Client: The target is a YCII-related domain-containing protein from Pseudomonadota: MFVVLLTYTKPMDAVEAVRGIHREFLDRLYQQDILLASGPQIPKTGGVLIARGGRSKDELMDILREDPFYIQDMATYNIIEFDPVKHHAAIKDLL

The starting antibody Fv is: VH: EVQLVQSGPELKKPGASVKVSCKASGYTFTNLYINWVRQAPGQGLEWMGWINTKGGRTTYADDFKGRFVFSLDTSVSTAYLQISSLKAEDTAVYYCERLAPERNWGQGTLVTVSS VL: DIQVTQSPSSLSASVGDRVTITCITSTDVDDGINWYQQKPGKVPKLLISGADTLHPGVPSRFSGSGSGTDFTLTISSLQPEDVATYYCLQDFGSPYTFGQGTKVEIK

A model of the two together, with the target as the first chain:
Amino acid sequence: MFVVLLTYTKPMDAVEAVRGIHREFLDRLYQQDILLASGPQIPKTGGVLIARGGRSKDELMDILREDPFYIQDMATYNIIEFDPVKHHAAIKDLL
Amino acid sequence: EVQLVQSGPELKKPGASVKVSCKASGYTFTNLYINWVRQAPGQGLEWMGWINTKGGRTTYADDFKGRFVFSLDTSVSTAYLQISSLKAEDTAVYYCERLAPERNWGQGTLVTVSS
Amino acid sequence: DIQVTQSPSSLSASVGDRVTITCITSTDVDDGINWYQQKPGKVPKLLISGADTLHPGVPSRFSGSGSGTDFTLTISSLQPEDVATYYCLQDFGSPYTFGQGTKVEIK
């Protein structure tokens, strides 16, 4: 599985101009069963994506290069791959 | 700077077609999303949908699925709205809007449909 | 589709009054509300993005607040040039949805 940490690199006005099309991009990843969850950090200094396994880190980054936030240089991306050796039973089939 | 210049007003009869253009200048056209927004006379704003200028992917609001078609000509940095089988209720100002990297509105195109 | 209900549909106030306009969404849109001002015969102008971010060049008497489903645009001291129709737009989920507008007039 992956945790993707986004850190904003532009003022919030600029980020917010792109955020609607960023969410549309995320909706496509949900439809492809790539993402499990996403949302803003608290405080809103960036975002977090939770992605399913089954791809390499490099394959996931290739997908994320199509994110409007990446294209418009609104955020940096830190991809953390981990093995979910312990998990809640409710998400067993989503890993 | 970045400008969105729309085609001039149109006067049409019911049943005709119209094609509104929205020309972008000053920016790389293929890195944009273009929104289309309708405003009937004396009425509020209606979001019609968008087109991704990189691959031409479209999304339409439900009321605009069918007779309304978004398209592109990337060689002249232009987005188009085509409306077929025009009805009197299509009389409105049609705006294009660029969302990023800087938000801009076109000046609007009045389409009048009357017999 | 996400429904957006704006209230009031119109209001009339005196110069210097505090004015509030409310926007309510049918589902949680986080902070995905933008506020636009439109003067007669003009293109809409962005005032507030992301519920509370003032767009550059917009007077500081305009402010936005809220998250989730309940949002407010506030004009702290109404000026004659603020006579316009105001719209909220949700851009959290496609299709995007405008509120029906609030016409603001001076008494």

Consultant: Every structure and binding effect here is a computer prediction, not a measurement.

Client: What does VL Tyr96→Trp do, numbering sequentially along each chain? This CDR-L3 tyrosine rests on target Gly20 and hydrogen-bonds to its backbone.

Consultant: It is expected to help, and becomes the template. The tryptophan gives up that bond but covers both Gly20 and Ile21 of the target, while VH Leu99 also meets Ile21. Glycine leaves a helix face exposed, which probably suits a broad ring.

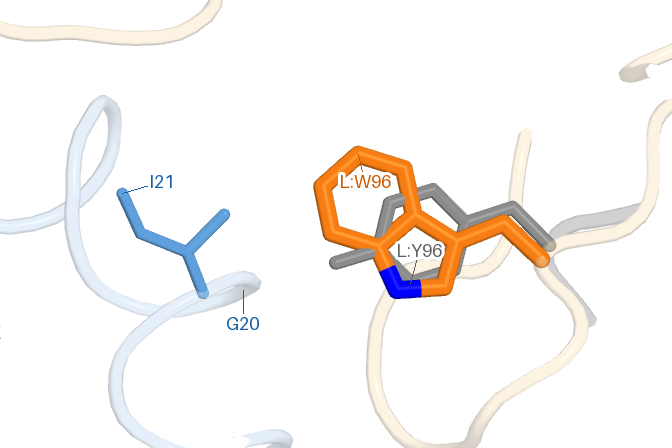
VL Tyr96→Trp beside target Gly20 and Ile21, with the old side chain gray, the new one orange and target residues blue. Each close-up shows one of several predicted models, with close polar atoms joined by dashes; only those that persist from model to model count as bonds in the text.

Client: Next come VH Trp50→Asn, VH Lys54→Asp and VL Thr53→Val, all in second CDR loops. The tryptophan contacts target Ile21 and Glu24, the lysine pairs with Glu66, and the threonine lies against Asp13 and Glu16, hydrogen-bonding to the latter.

Consultant: This mutant is more likely to bind, by the model, so all three carry forward. VH Asn50 hydrogen-bonds to target Glu24, VH Asp54 only grazes Ile71, and VL Val53 keeps the packing without the bond. VH Arg57 switches from Glu24 to Glu66, perhaps covering for the lost lysine. No single substitution can be credited.

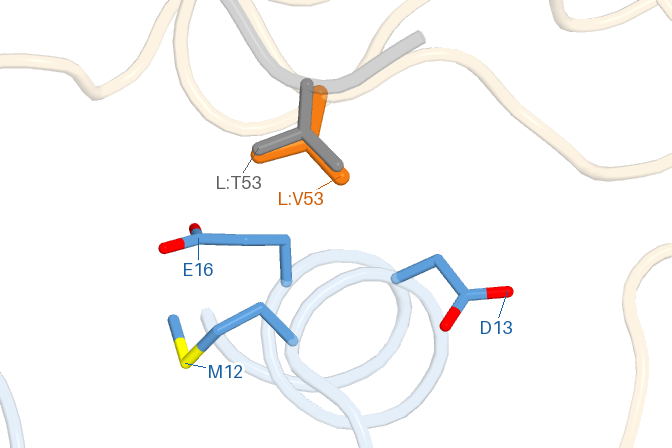
VL Thr53→Val with target Met12, Asp13 and Glu16.

Client: How about VH Asn50→Trp, VL Asp31→Phe and VL Trp96→Tyr? The asparagine bonds to target Glu24 and the tryptophan covers Gly20, Ile21 and Glu24. The CDR-L1 aspartate, though near Glu16, forms salt bridges with Arg19, Arg23 and Lys44.

Consultant: They are predicted to be very harmful, and no reliable complex emerges. Putting phenylalanine against a positive patch is a plausible cause, but the mutant also undoes the favorable VL Trp96.

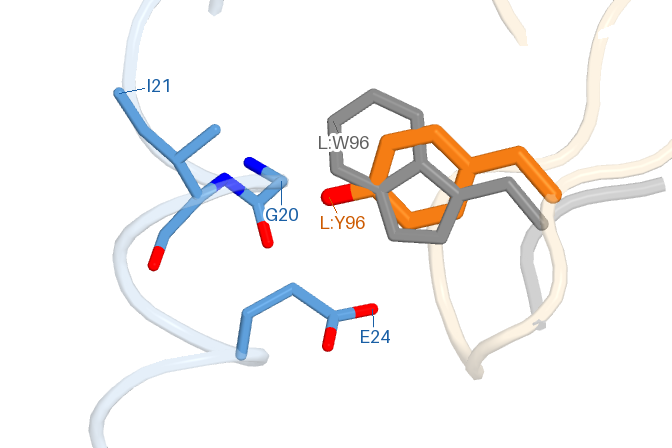
VL Trp96→Tyr with target Gly20, Ile21 and Glu24.

Client: And VL Ser94→Arg alone? The CDR-L3 serine just brushes target Glu24 and Asp27.

Consultant: That is expected to hurt badly. The arginine lies against target Glu24 without forming a salt bridge. The contacts don't explain the size of the loss, but nearby acids evidently don't guarantee a gain from positive charge.

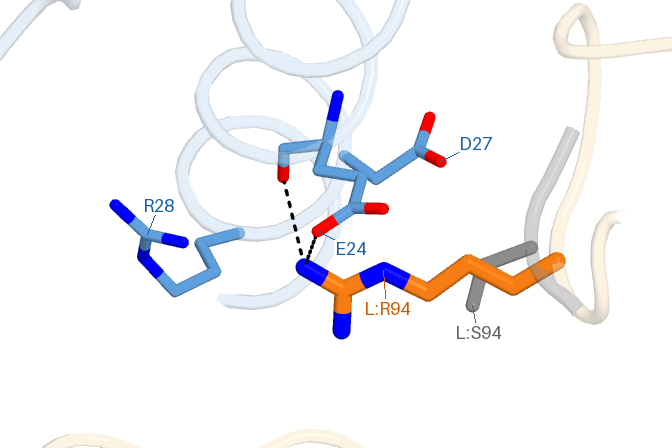
VL Ser94→Arg with target Glu24, Asp27 and Arg28.

Client: What of VH Arg57→Lys, Leu99→Met and Arg103→Tyr? VH Arg57 pairs with target Glu66 and leans on Arg28 despite their like charge. In CDR-H3, the leucine contacts target Ile21, and the arginine touches Ala17 and bonds to its backbone.

Consultant: The mutant is far less likely to bind, by the model, which cannot place it with confidence. The first two swaps look conservative, but lysine offers fewer hydrogen bonds and methionine is more flexible. Any of the three could be responsible.

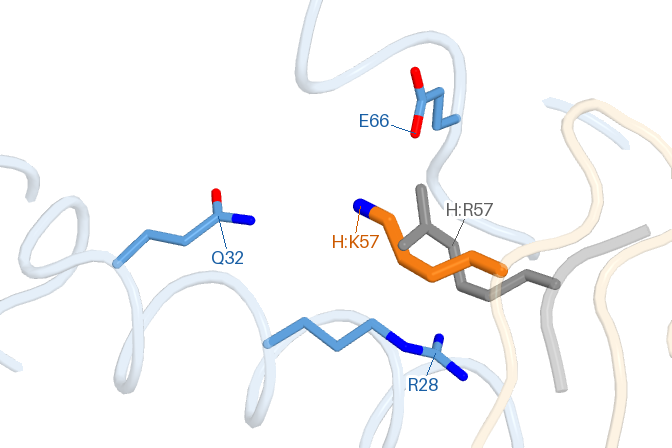
VH Arg57→Lys with target Arg28, Gln32 and Glu66.

Client: What about VL Gly50→Asn in CDR-L2, where the glycine hardly reaches target Glu16?

Consultant: It is predicted to be very harmful, leaving no dependable binding position. There may be no room for a side chain, or the loop may need a backbone shape that favors glycine.

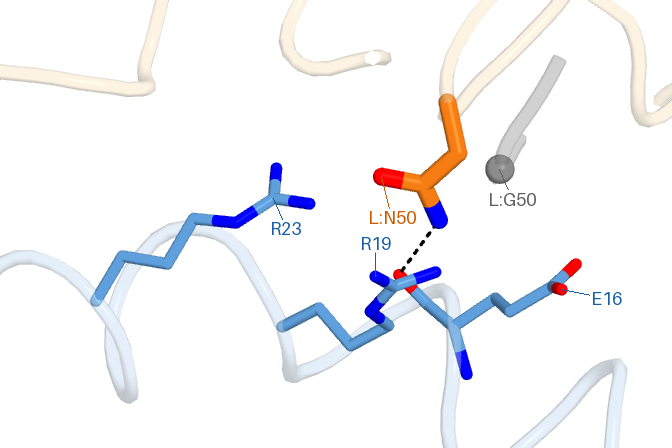
VL Gly50→Asn with target Glu16, Arg19 and Arg23.

Client: Take VH Asn50→Trp, VH Pro101→Ala and VL Ser94→Thr. The asparagine bonds to target Glu24, the CDR-H3 proline skims Gln72, and the serine skims Glu24 and Asp27.

Consultant: These are expected to help, giving a new template. VH Trp50 and VL Thr94 both sit against target Glu24, and VH Ala101 reaches Ala14. VH Arg57 returns from Glu66 to Glu24, VH Leu99 gains a backbone hydrogen bond to Gln72, and VL Asp30 pairs with Arg23, though VL Asp31 loses Arg19. Closer packing and a CDR-H3 freed from proline may both contribute.

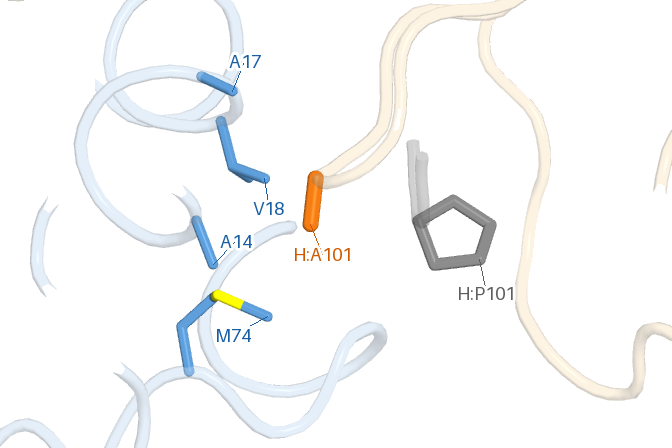
VH Pro101→Ala, with the old binder laid onto the new pose, near target Ala14, Ala17, Val18 and Met74.

Client: How does VL Gly50→Asn fare on this template? The glycine still scarcely meets target Glu16.

Consultant: Again it is expected to hurt badly. This time the asparagine is placed, hydrogen-bonding to target Glu16 and Arg23, but VL Asp30 loses Arg23 and VL Val53 loses Met12. The added side chain seems to disturb its neighbors more than its bonds repay.

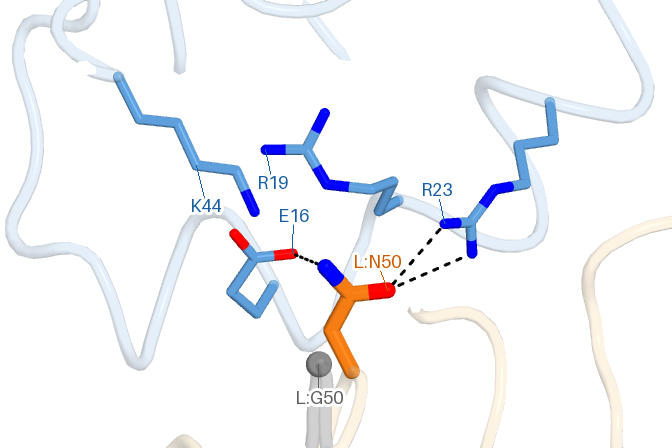
VL Gly50→Asn with target Glu16, Arg19, Arg23 and Lys44.

Client: Consider VH Tyr33→Val, Arg57→Tyr and Arg103→Trp. The CDR-H1 tyrosine spans target Ile21 and Pro68. VH Arg57 pairs with Glu24 and leans on Arg28, while VH Arg103 bonds to the Ala17 backbone.

Consultant: By the model, this mutant is much less likely to bind. VH Trp103 keeps the backbone bond, but VH Val33 no longer reaches target Pro68, and VH Tyr57 reduces the Glu24 salt bridge to a hydrogen bond. Those losses may outweigh removing the repulsion from Arg28.

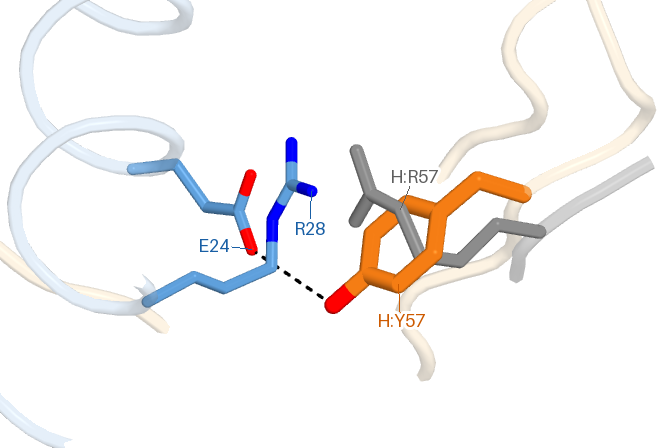
VH Arg57→Tyr with target Glu24 and Arg28.

Client: And VL Asp91→Gln? This CDR-L3 aspartate sits against target Gly20 and forms a salt bridge with Arg23.

Consultant: The substitution is predicted to be very harmful. Glutamine makes only glancing contact with either, and VH Leu99 loses its bond to target Gln72. A short, negative side chain appears to matter here.

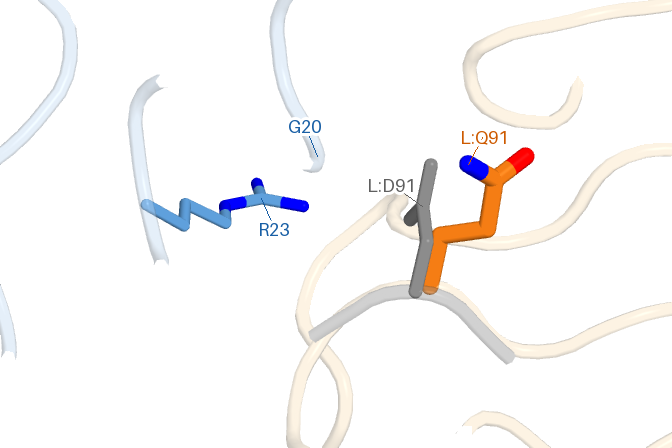
VL Asp91→Gln with target Gly20 and Arg23.

Client: What happens with VH Leu99→Thr, VL Asp31→Ala and VL Gly50→Asn? The leucine engages target Ile21 and Gln72, the aspartate pairs with Arg23 and Lys44, and the glycine grazes Glu16.

Consultant: They are expected to hurt greatly, with no trustworthy pose. The asparagine could account for that by itself, so this says little about the other two.

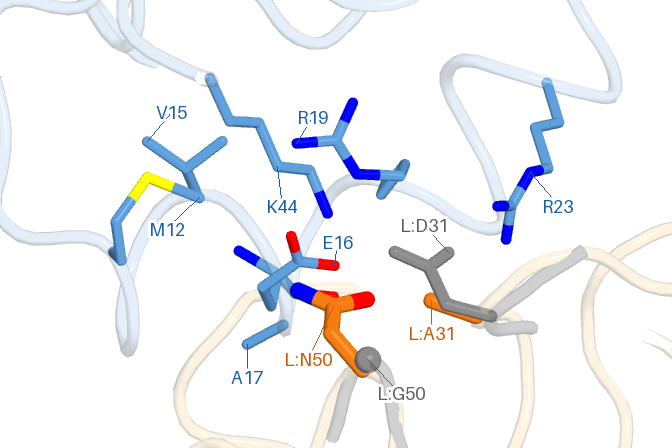
VL Asp31→Ala and Gly50→Asn, laid onto the template's pose, near target Met12, Val15, Glu16, Ala17, Arg19, Arg23 and Lys44.

Client: Then there are VH Leu99→Val, VL Gly32→Ser and VL Thr94→Leu. The leucine contacts target Ile21 and bonds through its backbone to Gln72, the CDR-L1 glycine brushes Arg23, and the threonine rests on Glu24.

Consultant: The mutant is less likely to bind, by the model. VH Val99 keeps target Ile21 but not Gln72, and VL Leu94 stays on Glu24. VL Ser32 hydrogen-bonds to Arg23, while VL Asp31 and Asp91 lose that arginine and VL Asp30 and Asp31 pick up Arg19. That reshuffling of charge pairs may be a poor trade.

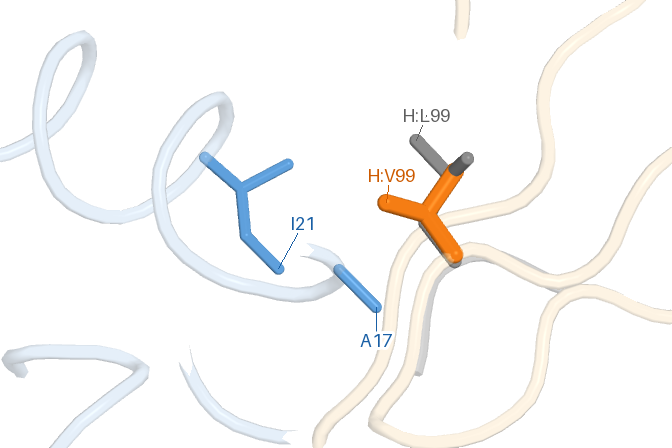
VH Leu99→Val with target Ala17 and Ile21.

Client: How about VH Ala101→Pro, VH Arg103→Tyr and VL Phe92→Tyr? They respectively touch target Ala14, bond to the Ala17 backbone, and lie against Arg23.

Consultant: The combination is predicted to be harmful. VL Tyr92 stays on target Arg23, but VH Pro101 meets Gln72 instead of Ala14, and VH Tyr103 hardly reaches Ala17. VH Leu99 loses both Ile21 and Gln72, suggesting that CDR-H3 sits less well despite a new contact with Val18.

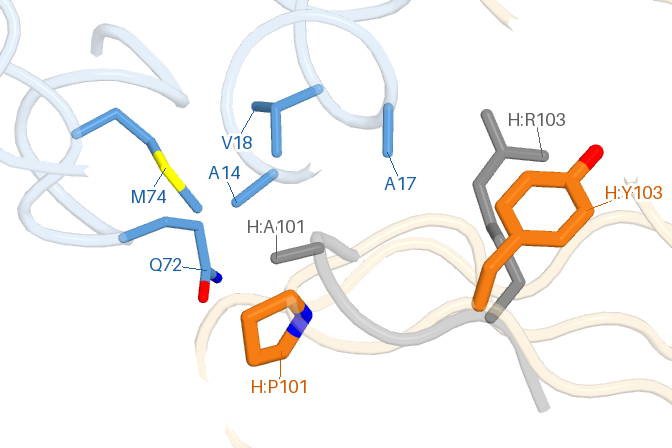
VH Ala101→Pro and Arg103→Tyr with target Ala14, Ala17, Val18, Gln72 and Met74.

Client: What of VH Thr30→Val, Tyr33→Met and Arg57→Trp? The threonine has no stable partner, the tyrosine covers target Ile21 and Pro68, and the arginine engages Glu24 and Arg28.

Consultant: They are expected to hurt. VH Val30 stays uninvolved, VH Met33 extends its reach to target Ile71 and Gln72, and VH Trp57 rests on Arg28 and bonds to Glu66. However, the salt bridges from VH Arg57 to Glu24 and from VL Asp30 to Arg23 disappear, and wider packing apparently doesn't compensate.

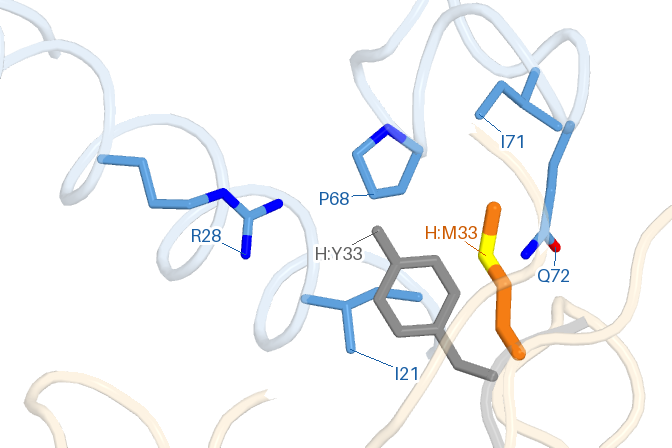
VH Tyr33→Met with target Ile21, Arg28, Pro68, Ile71 and Gln72.

Client: And VH Ala101→Glu, VL Asp31→Ser and VL Leu54→Glu? The alanine contacts target Ala14, the aspartate pairs with Arg23 and Lys44, and the CDR-L2 leucine skims Asp13.

Consultant: This mutant is far less likely to bind, by the model, and its position shifts. VH Glu101 merely grazes target Ala17, neither new VL residue holds a contact, and VL Asp30 loses Arg23. It probably suffers from removing an acid at the positive patch while adding acids near an acidic stretch.

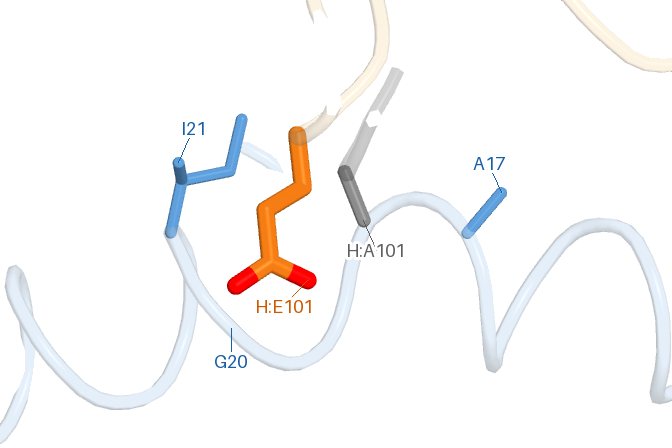
VH Ala101→Glu, with the old binder laid onto the new pose, near target Ala17, Gly20 and Ile21.

Client: What do VH Thr30→Asn, VH Arg103→Phe and VL Pro56→Tyr do? The threonine makes no lasting contact, the arginine bonds to the backbone of target Ala17, and the CDR-L2 proline rests on Asp13.

Consultant: They are predicted to be harmful. VH Asn30 finds no partner, VL Tyr56 makes a backbone hydrogen bond to target Asp13, and VH Phe103 touches Ala17 without bonding. That lost bond may contribute, as may another break between VL Asp30 and Arg23.

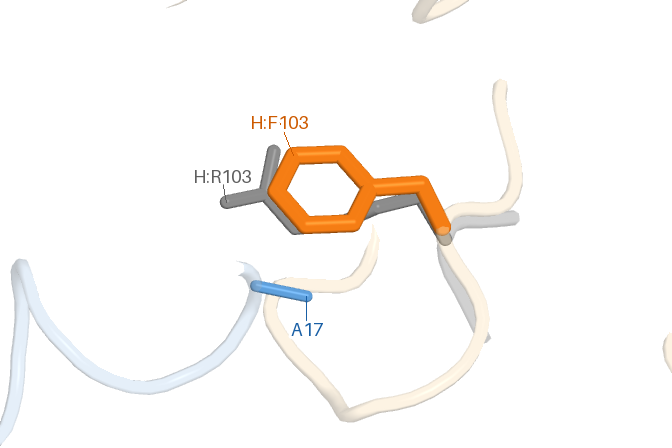
VH Arg103→Phe with target Ala17.

Client: Which design comes out best overall?

Consultant: The one carrying VH Lys54→Asp and Pro101→Ala with VL Thr53→Val, Ser94→Thr and Tyr96→Trp. By the model, it is far more likely to bind than the starting antibody, and its interface is confidently predicted.

Its sequence is: VH: EVQLVQSGPELKKPGASVKVSCKASGYTFTNLYINWVRQAPGQGLEWMGWINTDGGRTTYADDFKGRFVFSLDTSVSTAYLQISSLKAEDTAVYYCERLAAERNWGQGTLVTVSS VL: DIQVTQSPSSLSASVGDRVTITCITSTDVDDGINWYQQKPGKVPKLLISGADVLHPGVPSRFSGSGSGTDFTLTISSLQPEDVATYYCLQDFGTPWTFGQGTKVEIK

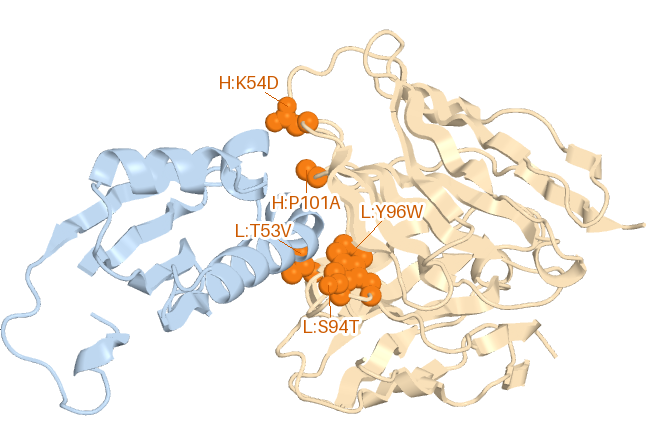
The whole final complex, with the target pale blue, the binder pale orange and side chains that differ from the start as orange spheres.

Client: So what does this target want from a binder?

Consultant: The predictions favor nonpolar cover over target Gly20 and Ile21, from VL Trp96, VH Leu99 and VH Tyr33. They also favor short acids at VL 30, 31 and 91 around target Arg23, with VL Asp31 also reaching Lys44. Single substitutions support VL Trp96 and Asp91 directly.

With less certainty, since these positions changed only in groups, they favor VH Arg57, VH Trp50 and VL Thr94 around target Glu24, and VH Arg103 at the Ala17 backbone. Compact nonpolar residues suit the Met12 to Glu16 stretch, as with VH Ala101 and VL Val53.

They argue against replacing VL Gly50 with asparagine, putting arginine at VL 94, or neutralizing the acids facing target Arg23. Extra contacts that come at the cost of existing salt bridges are generally predicted to weaken binding.